Biochemist: The target is a cytotoxin from Selenomonadales, possibly just one domain of it: MPKISRSDKFIKELRKLVGKGVLTIEQVEKFLRLIEENPRHPSLRIKKIQGTADIFEASVNMSVRVSFQYIKPDTVYLRNIGEHDMTLKRP

The starting nanobody, numbered sequentially along its chain, is: QVQLVESGGGLVQAGGSLRLACIASGRTDSLKAMAWFRQAPGKEREFVAAIALLIEYTYYGESVKGRFTISRDNAKNTVYLQMNRLKPEDTAVYFCAAPPFRISRGPEPDKYVFWGQGTQVTVSS

Computed backbone of the complex, before any changes:
């Protein structure tokens, strides 16, 4: 199972989205479980972000995305969480 | 293997405050959450509060919401329970607990596999 770490910016963004009502903590917890247990699950819709060497995007819900990197040997590093176009512009 | 050690319990008058600490050691980088439970004599173990460590999200039992605050010092592998406006009904042994090494949360004690030995909190009238 991968280790999961995150930026401080990710936590601040998460809190804002939950406060706006566009994201629930339950959705975040389900997302984290999928990353740990089944990172190839189709609902994650993982894809590489164009214009980056190794930054990827995954879906949390219909409107919310997470940008992340794989860090050797075994870590998924969560960079940003935001509504769709925000994660692509600021990966 | 994770070891949890509580401290900060004691005797306090109603209306007073105490701060409990839980220090984790061992495979602490694998922990996903830490929680506080309490057990009064003759009663079942009651969920008090929890923190999801990765996302720093906090949860509270209904009887303590607004009075107790769970927080974390990541540098010290320590979770705190600040207990304010204490009542005699808060008298119990307080336990620190953690779930297995996966994303989990819930108020049910059987979701937790690592337990401290407990610290006594006594609130006098």
């Amino acid at each position: 199972m991968p280790k999961i770490s995150r930026s401080d910016k990710f936590i601040k963004e998460l809190r804002k989205l939950v406060g706006k009502g566009v994201l629930t903590i339950e959705q975040v917890e389900k997302f984290l479980r999928l990353i740990e247990e089944n990172p190839r699950h189709p609902s994650l819709r993982i894809k590489k972000i164009q214009g980056t060497a190794d930054i990827f995007e995954a879906s949390v819900n219909m409107s919310v995305r997470v940008s992340f990197q794989y860090i050797k040997p075994d870590t998924v590093y969560l960079r940003n969480i935001g509504e769709h176009d925000m994660t692509l512009k600021r990966p | 293997q994770v070891q949890l050690v509580e401290s900060g319990g004691g005797l306090v008058q109603a209306g007073g405050s105490l701060r409990l600490a839980c220090i984790a050691s061992g495979r602490t980088d694998s922990l996903k959450a830490m929680a506080w439970f309490r057990q009064a004599p003759g009663k079942e173990r009651e969920f008090v509060a929890a923190i999801a460590l990765l996302i720093e999200y906090t949860y509270y039992g209904e009887s303590v919401k607004g009075r107790f605050t769970i927080s974390r010092d990541n540098a010290k592998n320590t979770v705190y329970l600040q207990m304010n406006r204490l009542k005699p009904e808060d008298t119990a042994v307080y336990f620190c607990a953690a779930p297995p090494f996966r994303i989990s949360r819930g108020p049910e004690p059987d979701k937790y596999v690592f337990w401290g030995q407990g610290t006594q909190v006594t609130v006098s009238s």

Structural biologist: All the binding outcomes here are predictions, drawn from modeled target-binder complexes rather than measurements.

Biochemist: Suppose the first round introduces A to L at position 52, I to T at 103 and S to T at 104 in the binder. What happens to binding?

Structural biologist: Predicted binding increases. L52 in CDR2 now rests against target E29, and T104 in CDR3 hydrogen-bonds to it, where neither predecessor made steady contact. That may outweigh losing I103's contacts with target L32, R33 and E36, and some made by binder I55 and E56. All three mutations carry forward.

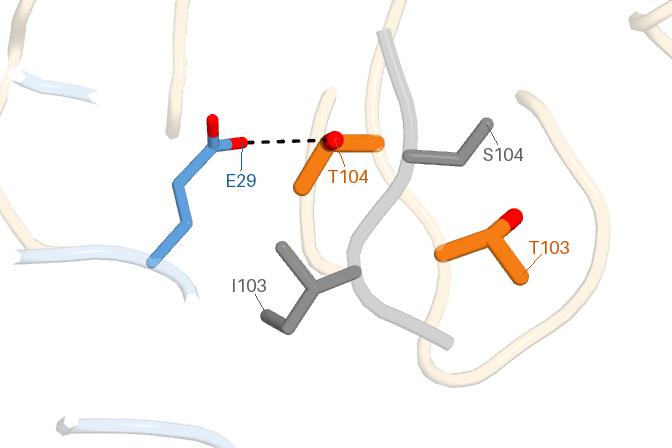
I to T at 103 and S to T at 104 near target E29, with old side chains gray, new ones orange and target residues blue. Here and below, any dashes link polar atoms that lie close in one sampled model; the text follows the consensus of the predictions, so the two can differ.

Biochemist: Would L to S at 54, I to P at 55 and Y to H at 57 be a step backward from that design?

Structural biologist: Yes, predicted binding worsens sharply. In CDR2, L54 nestles against target I4, S5, R6 and L32 and hydrogen-bonds to R6 through the backbone, while I55 meets target I11 and L14, and Y57 meets I25. The variant has no reliable placement, plausibly because so much hydrophobic surface disappears.

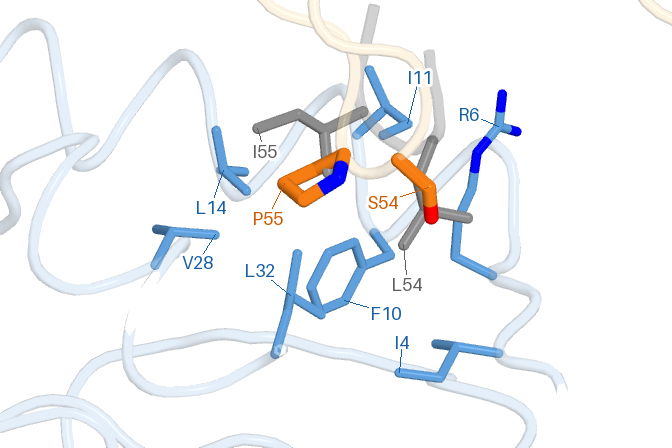
L to S at 54 and I to P at 55, overlaid on the earlier pose by target I4, R6, I11 and L14.

Biochemist: Starting again from the round-one design, what do Y to K at 57, Y to F at 59 and R to Y at 105 do?

Structural biologist: They greatly weaken predicted binding. K57 still reaches target I25, but F59 loses Y59's glancing touch there, and Y105 cannot replace R105's salt bridge to target E29. The binder shifts, losing contact between its L52 and target E29, and between its I55 and target I11.

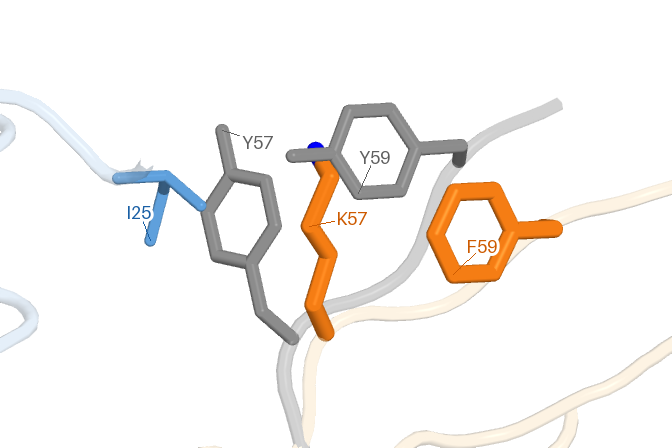
Y to K at 57 and Y to F at 59 near target I25.

Biochemist: Say we instead introduce L to M at 54, Y to R at 57, Y to F at 59 and R to S at 105. What happens?

Structural biologist: Predicted binding drops steeply, and the docking is too uncertain to read. Methionine is hydrophobic but lacks leucine's branching, so it may fit poorly by target I4 and L32. The ring at 57 and charge at 105 also vanish, so no single cause stands out.

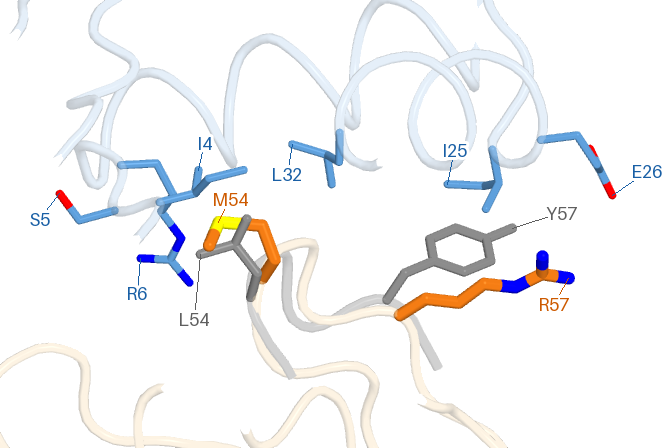
L to M at 54 and Y to R at 57, with target I4, R6, I25 and L32.

Biochemist: Would L to Y at 52, Y to R at 57 and R to M at 105 set the binder back?

Structural biologist: Yes, by a wide margin in the prediction. Y52 adds contact with target L32, and R57 forms salt bridges to target E26 and E29 while still touching I25. But R105's bridge goes, the binder moves, and its I55 leaves target I11. New charge pairs apparently don't compensate.

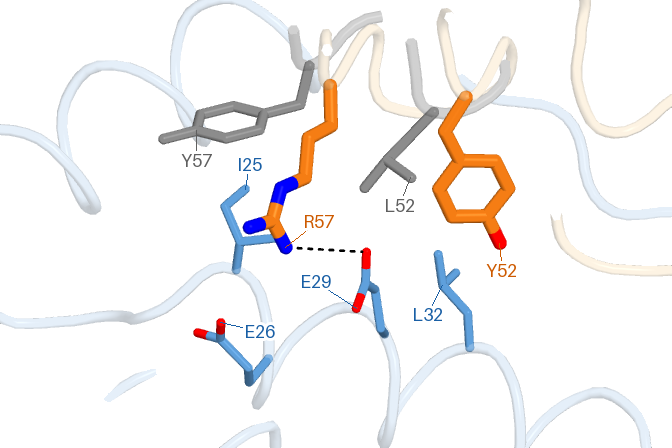
Y to R at 57 and L to Y at 52, with target I25, E26, E29 and L32.

Biochemist: What do L to N at 54, Y to Q at 59 and R to M at 102 do to binding?

Structural biologist: They weaken it severely in the model. Polar N54 abandons leucine's site and hydrogen-bonds to target E36, while binder I55 slides toward target R6 and L32. Q59 makes no lasting contact. In CDR3, M102 touches target R33, replacing R102's contact with target M1 and salt bridges to E36 and E37.

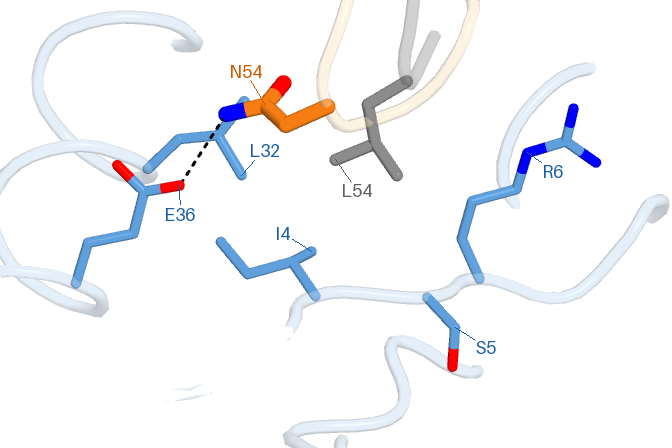
L to N at 54, with target I4, R6, L32 and E36.

Biochemist: Suppose we make R to F at 102, P to R at 107 and V to D at 113. What happens?

Structural biologist: Predicted binding decreases. F102 lies against target E29 and L32, perhaps too little return for arginine's salt bridges. Positions 107 and 113 have no steady target contact before or after, so their share is unclear.

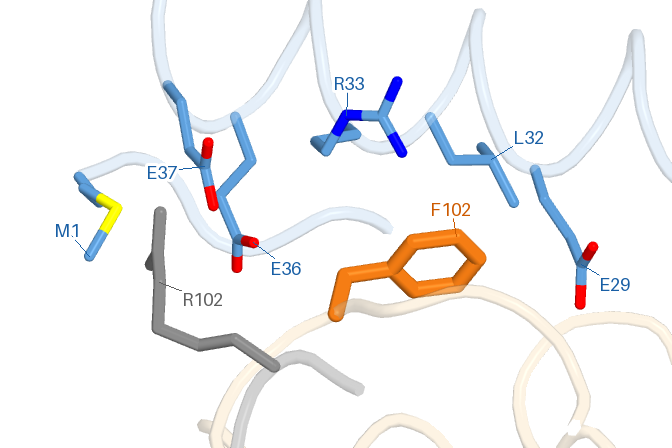
R to F at 102, with target E29, L32, E36 and E37.

Biochemist: Would L to S at 52, L to K at 54, Y to H at 57 and R to N at 102 be a step backward?

Structural biologist: Yes, a large predicted one, with no trustworthy binding arrangement. Lysine would bring positive charge into leucine's largely hydrophobic site beside target R6, and the other mutations shrink side chains that touch the target.

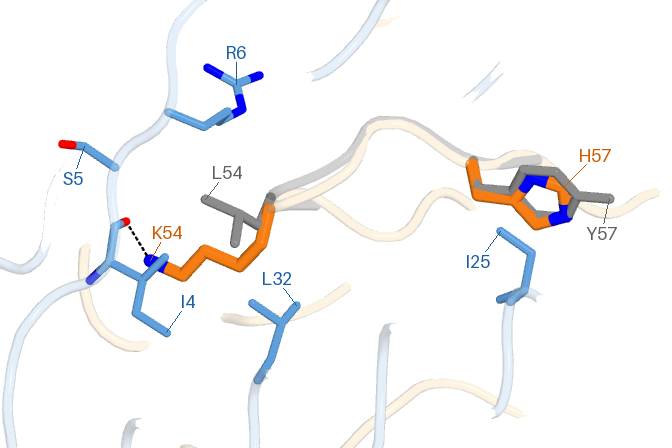
L to K at 54 and Y to H at 57, with target I4, R6, I25 and L32.

Biochemist: What do I to L at 55, E to D at 56 and R to Y at 105 do?

Structural biologist: They weaken predicted binding. L55 keeps target I11 and L14 and adds V28 and L32, and D56 preserves the salt bridge to target R6. The cost may come from losing R105's bridge to target E29, or from binder R72 approaching the likewise positive target R6.

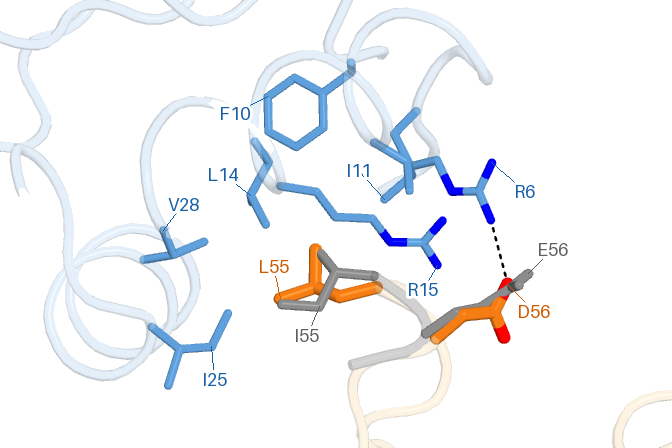
I to L at 55 and E to D at 56, with target R6, I11, L14 and V28.

Biochemist: Say we introduce L to I at 52, L to W at 54, E to W at 56 and Y to V at 59. What happens?

Structural biologist: Predicted binding falls heavily, and the model cannot settle on a placement. Two bulky tryptophans may crowd the surface around target R6, and W56 lacks the charge that pairs E56 with it.

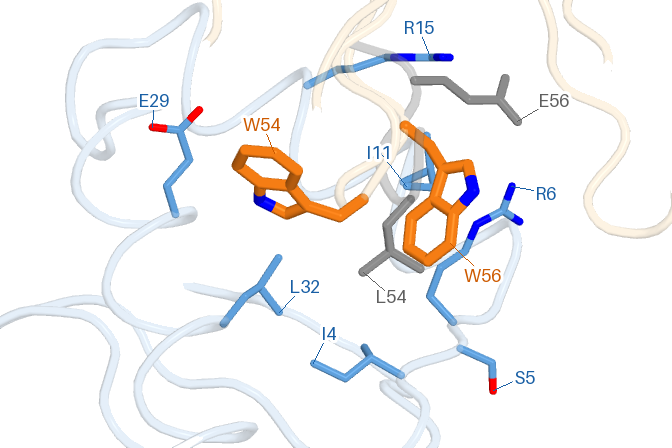
L to W at 54 and E to W at 56, with target I4, R6, R15 and L32.

Biochemist: Would L to W at 54, Y to V at 57 and R to I at 102 lose ground?

Structural biologist: Yes, predicted binding is far worse, again without a dependable complex. All the replacements are hydrophobic, so shape may matter: tryptophan could overfill leucine's site, and valine could fall short of target I25. R102's salt bridges are forfeited too.

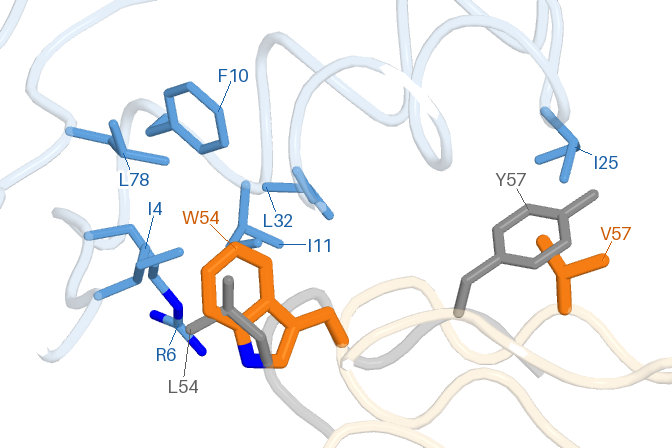
L to W at 54 and Y to V at 57, with target I4, R6, I25 and L32.

Biochemist: What do E to Q at 56, R to K at 102 and R to I at 105 do?

Structural biologist: They reduce predicted binding. Q56 trades the salt bridge to target R6 for a backbone hydrogen bond with R15. K102 keeps only the bridge to target E37, and I105 loses the one to E29. Weaker charge pairing is a plausible cause.

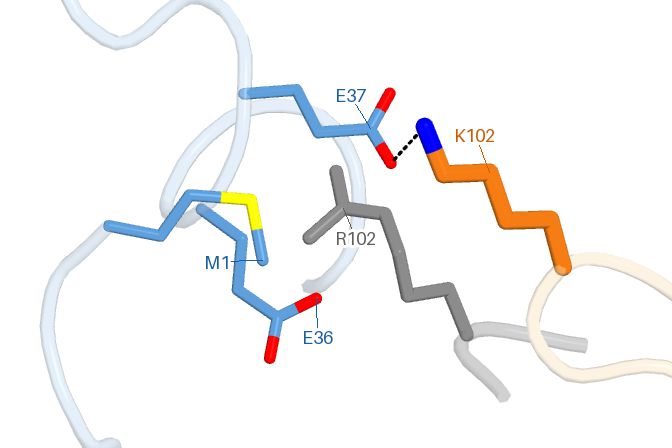
R to K at 102, with target M1, E36 and E37.

Biochemist: Suppose we introduce S to T at 30, R to F at 102 and R to G at 105. What happens?

Structural biologist: Predicted binding declines. Here F102 only grazes target R33, and G105 makes no steady contact, so both arginines' salt bridges go with little in return. Position 30 in CDR1 stays off the target either way.

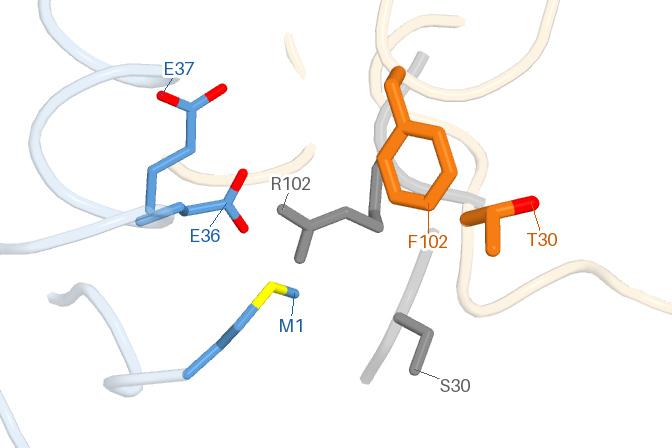
R to F at 102 and S to T at 30, with target M1, E36 and E37.

Biochemist: Would P to L at 99, R to F at 102 and K to A at 111 be a step backward?

Structural biologist: No, a predicted step forward. F102 now settles against target I4, L32, R33 and E36, with a backbone hydrogen bond to E36, and binder E56 regains a salt bridge to target R15. Neither 99 nor 111 steadily touches the target, but they may help CDR3 seat the ring, which made fewer contacts in earlier rounds. This becomes the best design so far.

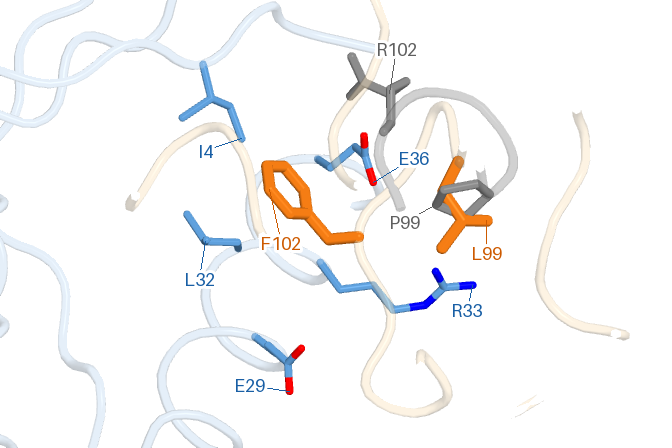
R to F at 102 and P to L at 99, with target I4, L32, R33 and E36.

Biochemist: On that design, what do I to V at 55, E to T at 56 and Y to F at 57 do?

Structural biologist: They weaken predicted binding drastically. V55 keeps target L14 but swaps I11 for F10, and F57 keeps I25 and adds V18. T56 only brushes target R15, so the lost salt bridges to R6 and R15 are a likely contributor.

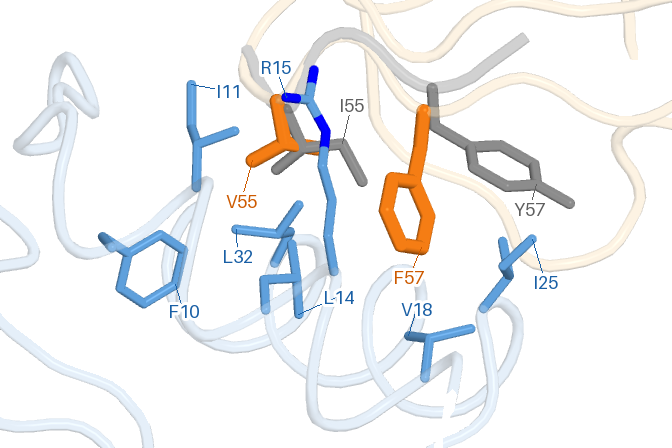
I to V at 55 and Y to F at 57, with target F10, I11, L14, V18 and I25.

Biochemist: Say we instead introduce F to R at 101, G to V at 106, P to Y at 107 and V to D at 113. What happens?

Structural biologist: Predicted binding increases, though direct contacts don't explain it. F101 only skimmed target E36, and none of the new residues holds a contact. Perhaps the loop resettles: binder I55 gains target I25 and V28, and F102 gains E29, although E56's bridge to R15 and F102's hydrogen bond to E36 go. These mutations carry forward.

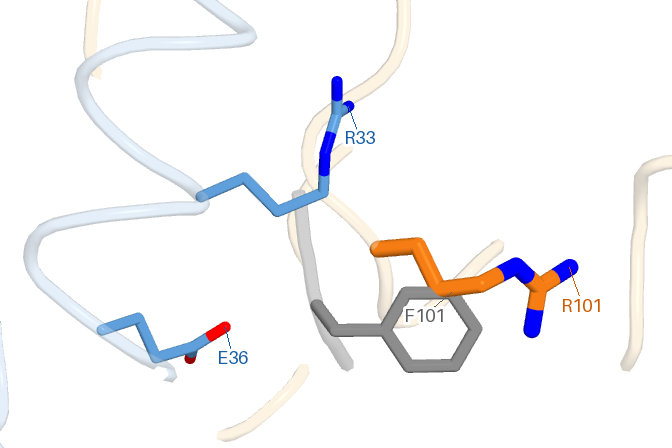
F to R at 101, with target R33 and E36.

Biochemist: Would L to I at 54, I to E at 55 and T to F at 104 be a step backward from there?

Structural biologist: Yes, predicted binding worsens greatly, and the placement becomes unreliable. E55 would bury charge among target I11, L14, I25 and V28. Isoleucine branches differently from L54, and phenylalanine may be too large for T104's spot against target I25, E26 and E29.

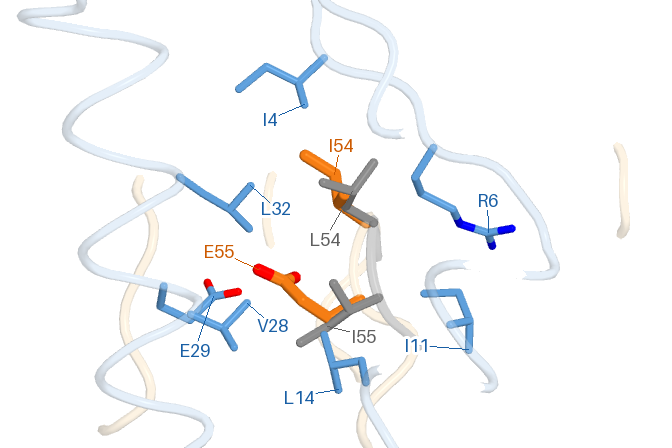
L to I at 54 and I to E at 55, overlaid on the earlier pose by target I4, I11, L14 and V28.

Biochemist: Which design comes out best overall?

Structural biologist: The one combining rounds one, fourteen and sixteen, with a confidently modeled interface and far better predicted binding than the start: QVQLVESGGGLVQAGGSLRLACIASGRTDSLKAMAWFRQAPGKEREFVAAILLLIEYTYYGESVKGRFTISRDNAKNTVYLQMNRLKPEDTAVYFCAALPRFTTRVYEPDAYDFWGQGTQVTVSS

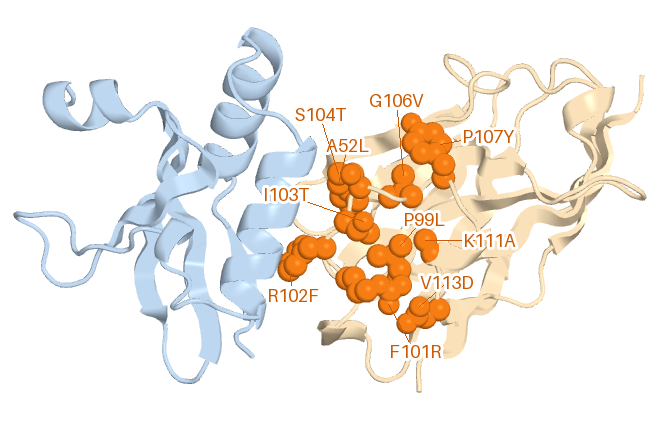
The final complex, with the target pale blue, the binder pale orange and side chains that differ from the start as orange spheres.

Biochemist: So what does this target want from a binder?

Structural biologist: The predictions favor a hydrophobic CDR2 core: leucine at 54 against target I4, S5, R6 and L32, isoleucine at 55 among I11, L14, I25 and V28, and tyrosine at 57 on I25. Around it, binder E56 pairs with target R6, and binder K32 with target E36. Binder L52 and the small, polar T103 and T104 gather at target E29. Phenylalanine at 102 suits the patch around target L32 and R33, but seemingly only when the surrounding loop seats it well.

They disfavor reshaping 54, 55 or 57, putting charge into that core, or removing the acid at 56. Every round replacing R105 also fares worse, although its salt bridge is not a steady feature of the final model. Since mutations always come in groups, these preferences are inferences about each position.